# Shaping a Minibinder Against a YCII-Related Domain

The surface that this binder covers on its target, a YCII-related domain-containing protein from Cellulomonas, has two parts: a helical face of aromatic and charged side chains, and an adjoining patch of β-strands. All structures and binding effects described here come from computational prediction, not from experiment.

Target sequence: MSTQTFVVLLYATEGDWDGADEATKAEYYRQHGDYDDQAADFGVTFLASEALQSVTTAVTLRRSGDDAEVTEGPFAETAEQLGGFYLVTAPNREAVLKHAMLLPEYTIEVREIAQM

Starting minibinder, 93 residues: NPANRGLKTKEDVLLFITALTIRYVKNLKEGKGKKAEKVKQIAANVIKRFGIKEKEVEEFFLRSFGEEFNEKEKEEFFEGLKEIMEQAEKLKQ

In silico complex, binder last:
């Protein structure tokens, strides 16, 4: 009966967009359009969504006792980096994953939002 | 919207607007008026934000997609783009 809330985290290799040709970029936009347009078919409702700026704009704060360190970049230097997210409601995680198959070939992490 | 992640150059912006216009026309042809309206609004906002002219989109579309569309489909694109441009003009203050 009740719906659940999930975050859908999109990871991609930095620079893949810049190296992609026009046809690849066009297919990317088409896939995102299908994802947006077909959400209701999966019982998915969007609460929020945003694209993030490049990881080159990220800063990471780490604290240890009285010390604090700010470094440029993401907290972990991996091949794939967080590029955007959706916050959705859906009947279950399977619905979120099936809907997400419409997106471009991101690595996608789905995690349920904790209830208060 | 995560789709916006790639809007780094004017060419990227023109490509995005072109894709949205194609999607707008498709949703209209499929009788999906509410989805078409949402797509038109998104395209209009991008056009207004980046100061894009109708002729720039037309020239980009023909240059990049012209061989993929027959004459009727091109006419449908241009009609849809005109509607989107009219919406963008209404978005001013």
């Amino acid at each position: 009966m009740s719906t659940q809330t999930f975050v859908v985290l999109l990871y991609a290799t930095e620079g893949d967009w810049d190296g992609a040709d026009e046809a690849t970029k066009a297919e990317y936009y088409r896939q995102h359009g299908d994802y947006d347009d077909q959400a209701a078919d999966f019982g998915v409702t969007f609460l929020a969504s945003e694209a993030l700026q490049s990881v080159t704009t990220a800063v990471t704060l780490r604290r240890s006792g009285d010390d604090a360190e700010v470094t440029e970049g993401p907290f972990a230097e991996t091949a794939e980096q967080l590029g955007g997210f959706y916050l959705v409601t859906a009947p279950n995680r399977e619905a979120v994953l099936k809907h997400a198959m419409l997106l471009p070939e991101y690595t996608i992490e789905v995690r349920e939002i904790a209830q208060m | 919207n995560p789709a916006n992640r790639g809007l780094k150059t004017k060419e990227d912006v023109l490509l995005f607007i072109t894709a949205l216009t194609i999607r707008y026309v498709k949703n209209l042809k499929e009788g999906k008026g509410k989805k078409a309206e949402k797509v038109k609004q998104i395209a209009a906002n991008v056009i207004k934000r980046f100061g894009i002219k109708e002729k720039e989109v037309e020239e980009f579309f023909l240059r990049s997609f012209g061989e993929e569309f027959n004459e009727k489909e091109k006419e449908e694109f241009f009609e849809g783009l005109k509607e989107i441009m009219e919406q963008a003009e209404k978005l001013k203050q």

The binder's N-terminal loop reaches the target's strands around Ser49 and Tyr86. Its first helix lies along the helical face, from target Glu22 past Tyr29 to Asp37. Each step makes one or more substitutions in the template, meaning the best design so far, and is judged against it.

## Step 1: N4E

N4E, in the binder's N-terminal loop, is predicted to be helpful. Both asparagine and glutamate only graze target Ala51, so the benefit may be indirect: binder Arg5 gains a hydrogen bond to the backbone of target Gly83, and binder Arg23 gains a salt bridge to target Asp36. Glu4 enters the template.

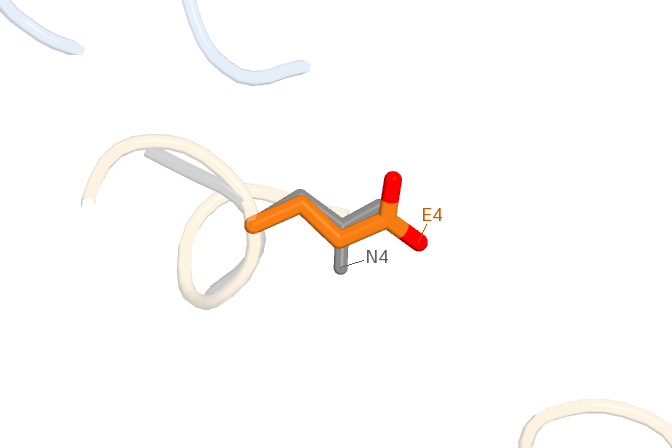
N4E, with the old side chain gray and the new one orange; target residues, blue in close-ups, are too distant to appear here. Throughout, dashed lines are the polar contacts of just the one model drawn; only those that persist from model to model count as bonds in the text.

## Step 2: G6Y

The loop substitution G6Y is predicted to be harmless, with no advantage. Gly6 makes a backbone hydrogen bond to target Trp17, whereas tyrosine rests against target Trp17 and Tyr28. The aromatic contact may roughly repay the lost bond. The template keeps Gly6.

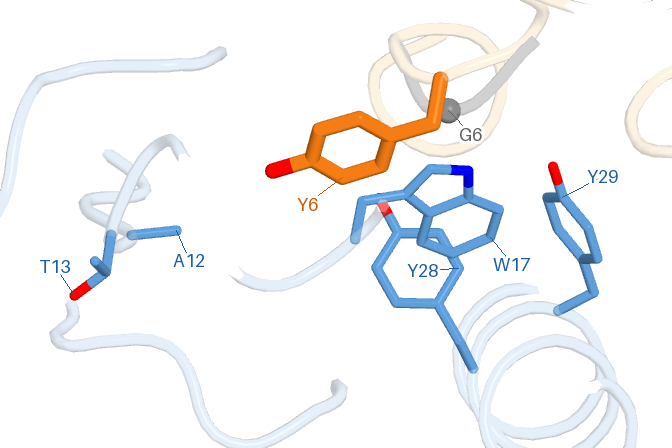
G6Y, shown with target Trp17, Tyr28 and Tyr29.

## Step 3: L7I

With L7I, affinity is expected to stay about the same. In the loop, Leu7 brushes target Tyr29, and its isomer lies just as lightly against target Trp17 and Tyr29. Binder Ala19 gains contact with that tyrosine, while binder Arg5 loses its polar links to target Glu14 and Gly83, changes that may offset each other. Leu7 stays.

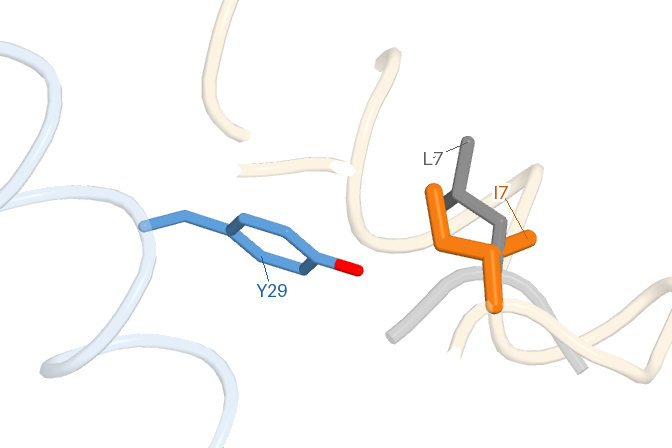
L7I beside target Tyr29.

## Step 4: A3Y

A3Y is predicted to diminish binding sharply. The methyl group of Ala3, in the binder's loop, sits against target His32. With tyrosine there, the complex cannot be modelled reliably, so the new contacts are unknown. The ring plausibly needs more room than the site offers, and the template is unchanged.

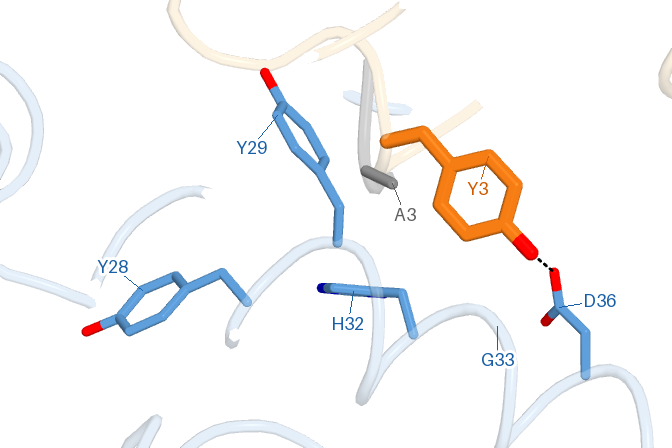
A3Y, with target Tyr28, His32 and Asp36 among the residues shown.

## Step 5: E4W/F16P

For the pair E4W/F16P, the predicted effect is strongly negative. In the template, loop residue Glu4 hardly reaches target Ala51, and Phe16 in the first helix leans on target Tyr29; the variant has no dependable placement on the target. Proline removes an aromatic ring and lacks the amide hydrogen that helical bonding uses, but the bulky tryptophan could also be responsible. Neither is kept.

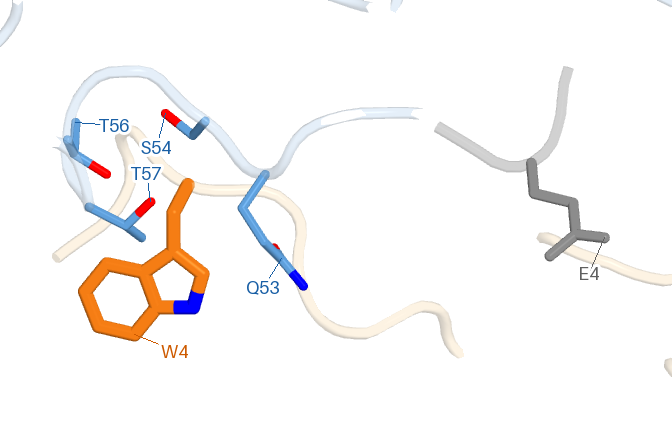
E4W, with the variant superimposed on the earlier design's pose, near target Gln53, Ser54, Thr56 and Thr57.

## Step 6: E4F

E4F is expected to reduce affinity greatly. Phenylalanine, like glutamate, makes only glancing contact with target Ala51, and the binder's neighbouring Arg5 loses its bonds to target Glu14 and Gly83. Those same losses are tolerated in step 3, so the contacts do not explain the size of the drop. A position so little engaged with the target may suit a polar side chain better. Glu4 remains.

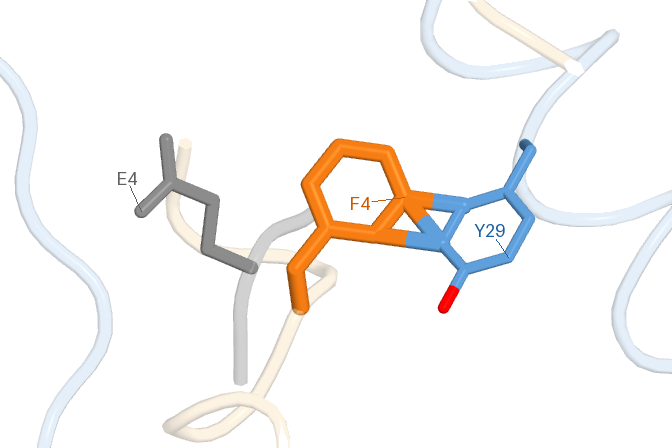
E4F, shown with target Tyr29.

## Step 7: R5I

R5I, in the same loop, is predicted to boost binding. Arg5 touches target Ala51 and Gly83, with a hydrogen bond to the Gly83 backbone and a salt bridge to Glu14. Isoleucine gives up those bonds but nestles among target Leu10, Ala51, Gly83, Gly84 and Tyr106, and its backbone hydrogen-bonds to target Tyr28.

A compact, branched hydrocarbon probably suits this largely nonpolar patch better than a long, charged chain. The gain comes even though binder Asn1 loses its hydrogen bond to target Asp36 and binder Pro2 leaves target Leu10. Ile5 is carried forward.

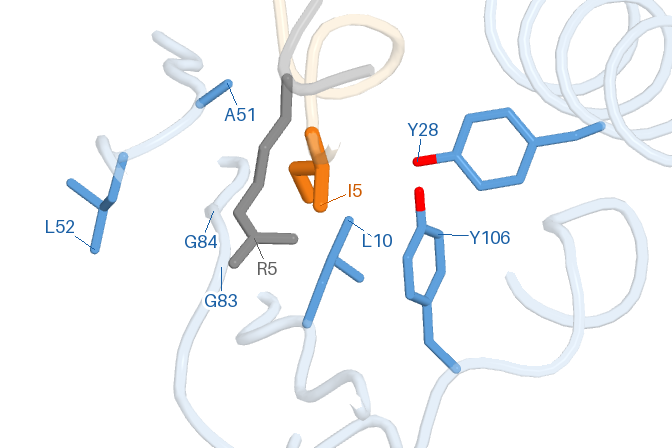
R5I among target Leu10, Tyr28, Ala51, Gly83, Gly84 and Tyr106.

## Step 8: A3R

A3R is predicted to be very harmful. Arginine keeps alanine's contact with target His32 and adds a salt bridge to target Asp36. However, binder Arg23 loses its own bridge to Asp36, turning to target Arg30 and Asp34, while binder Asn27 and Ile5 lose their links to target Asp37 and Gly84, respectively. The two binder arginines appear to compete for one carboxylate, so a new salt bridge need not be a net gain. Ala3 is retained.

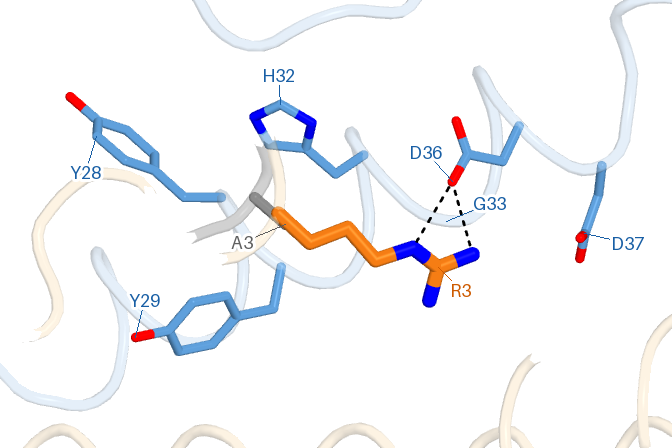
A3R near target His32, Asp36 and Asp37.

## Step 9: R23S/S64H

Together, R23S/S64H are expected to reduce affinity severely. Arg23, in the binder's first helix, lies over target Gly33 and pairs with Asp36 and Asp37; Ser64, in the third helix, hydrogen-bonds to target Glu22. No trustworthy arrangement emerges for the variant. Serine has neither the reach nor the charge of arginine, a likely cost, though the histidine's share cannot be separated. Both substitutions are dropped.

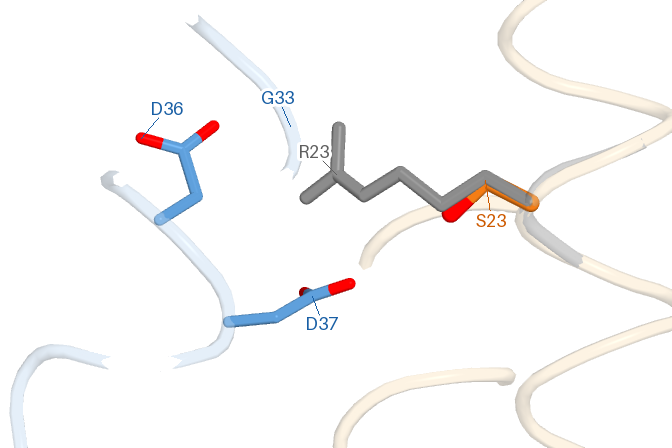
R23S, with the variant overlaid on the earlier design's pose, beside target Gly33, Asp36 and Asp37.

## Step 10: F16Y

The predicted effect of F16Y, in the first helix, is positive. Either ring rests on target Tyr29, so the contacts show no clear cause. The added hydroxyl may make the ring's edge more compatible with water while preserving the aromatic contact. Tyr16 joins the template.

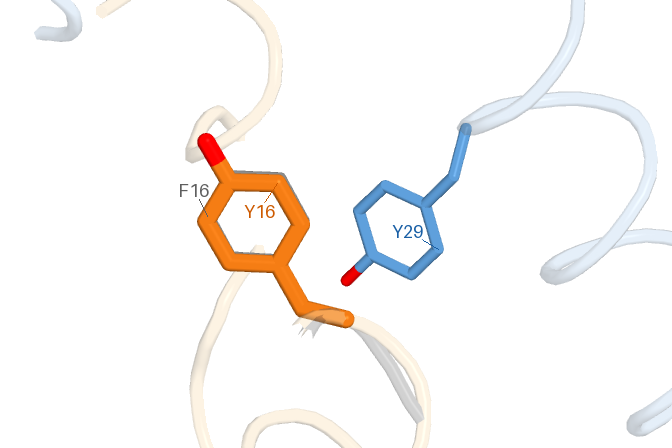
F16Y next to target Tyr29.

## Step 11: N1R/A19M

N1R/A19M is expected to enhance affinity. At the binder's N-terminus, Arg1 skims target Ser49, Glu50 and Ala51 as Asn1 does, but no longer approaches Asp36. In the first helix, Met19 keeps alanine's contact with target Tyr29 and extends to Ala26. Broader nonpolar contact is a reasonable explanation, but neither substitution is tested alone. Both pass into the template.

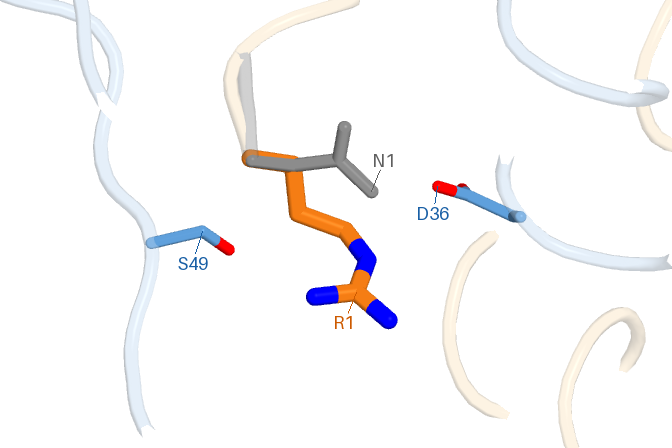
N1R, shown with target Asp36 and Ser49.

## Step 12: R23K

R23K is predicted to diminish binding greatly. Arginine covers target Gly33 and bridges both Asp36 and Asp37, whereas lysine holds only Asp37. Binder Lys35 also loses its hydrogen bond to the backbone of that aspartate, and binder Asp12 parts from target Trp17. Positive charge alone seems insufficient: arginine's broad guanidinium group can span neighbouring carboxylates more readily than lysine's amine. Arg23 stays.

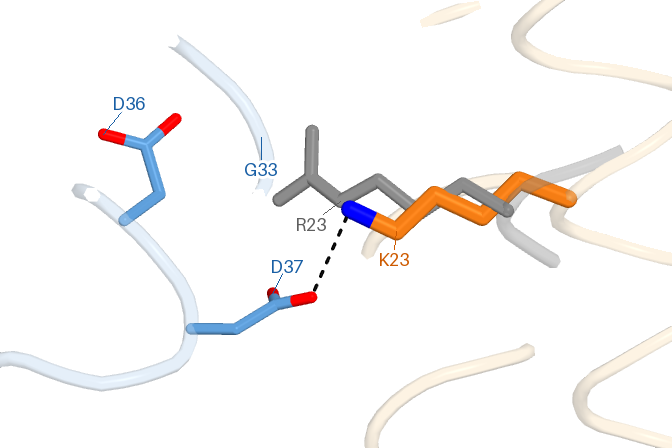
R23K beside target Gly33, Asp36 and Asp37.

## Step 13: A3Q

For A3Q, the predicted effect is negative. Glutamine preserves the contact with target His32 and adds a hydrogen bond to Asp36, but binder Ile5 withdraws from target Leu10, Gly84 and Tyr106. Accommodating the longer side chain probably shifts the loop, costing more than the new bond returns. The template keeps alanine.

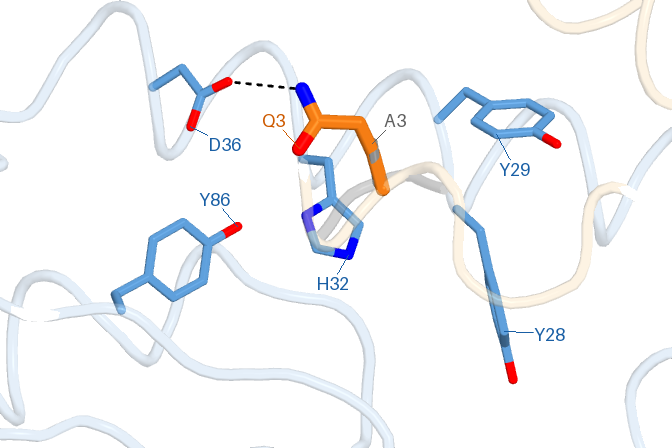
A3Q near target Tyr28, His32, Asp36 and Tyr86.

## Step 14: L15F

In the first helix, L15F is predicted to be highly harmful. Both side chains lie among target Glu22, Lys25, Ala26 and Tyr29, so the differences appear elsewhere. The backbone of binder Ala3 gains a hydrogen bond to target Tyr28, but binder Asp12 loses contact with target Trp17, and binder Ile5 with target Leu10 and Gly84. The larger, rigid ring may alter how the whole binder sits. Leu15 is retained.

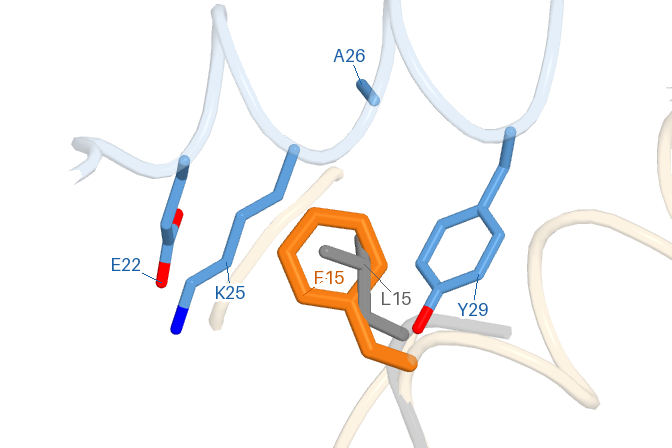
L15F among target Glu22, Lys25, Ala26 and Tyr29.

## Step 15: L7V

The predicted effect of L7V is neutral. Valine settles against target Trp17 and Tyr29, which leucine only brushes, and the backbone of binder Asp12 gains a hydrogen bond to Tyr29. These closer contacts bring no evident advantage; together with L7I, this suggests that the loop position accepts various aliphatic side chains. The template is unchanged.

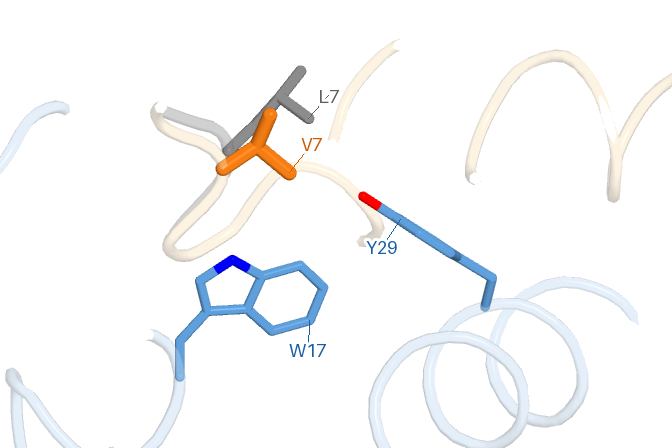
L7V with target Trp17 and Tyr29.

## Step 16: A3L

A3L is expected to reduce affinity. Leucine leaves alanine's place at target His32 for the strand residues Glu50, Ala51, Gly84, Phe85 and Tyr86. Meanwhile, binder Pro2 loses its hold on target Ser49, Glu50 and Tyr86. Leucine seems to displace the proline and rearrange the loop, and new contacts, such as binder Lys8 against target Trp17, apparently fail to compensate. Ala3 remains.

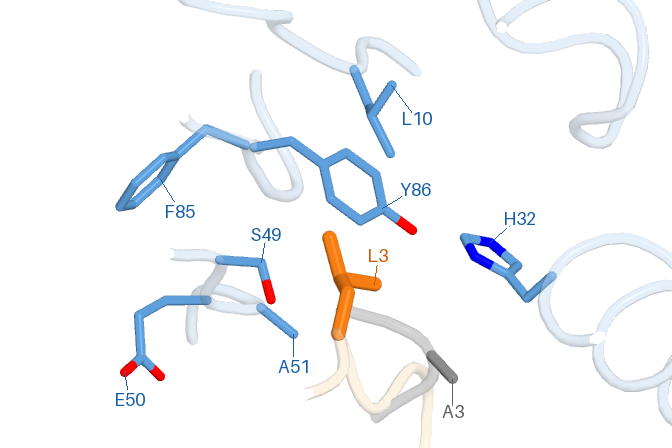
A3L, with the old binder superimposed on the new pose, near target His32, Ser49, Glu50, Ala51, Phe85 and Tyr86.

## The final design

The best design overall is the template from step 11, carrying N1R/N4E/R5I/F16Y/A19M. It is predicted to bind far better than the starting design, and its interface is modelled with confidence.

Final sequence: RPAEIGLKTKEDVLLYITMLTIRYVKNLKEGKGKKAEKVKQIAANVIKRFGIKEKEVEEFFLRSFGEEFNEKEKEEFFEGLKEIMEQAEKLKQ

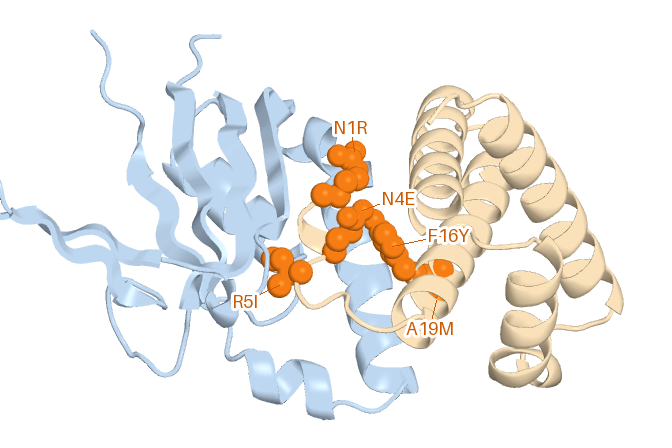
The whole final complex, with the target pale blue, the binder pale orange and side chains that differ from the start as orange spheres.

## What this target wants from a binder

In the binder's loop, the predictions favor compact nonpolar side chains: Pro2 against target Ser49, Glu50 and Tyr86, Ala3 against target His32, and Ile5 in the patch around target Leu10 and Gly83. Glutamate is the preferred residue among those tried at position 4. Position 6 tolerates tyrosine, and position 7 isoleucine or valine.

Along the first helix, they favor Leu15, Tyr16 and Met19 gathered around target Tyr29, although the evidence for Met19 is shared with binder Arg1. Polar contacts flank this group. On one side, binder Arg23 spans target Asp36 and Asp37, supported by binder Asn27 and Lys35. On the other, binder Lys8, Asp12 and Ser64 pair with target Asp18, Lys25 and Glu22, though their individual contributions are untested.

The predictions argue against enlarging Ala3, placing phenylalanine at position 4 or 15, or replacing Arg23, even with lysine. Proline at position 16 is suspect, though tried only in a pair. Above all, they favor side chains that fit their own site without unseating their neighbours.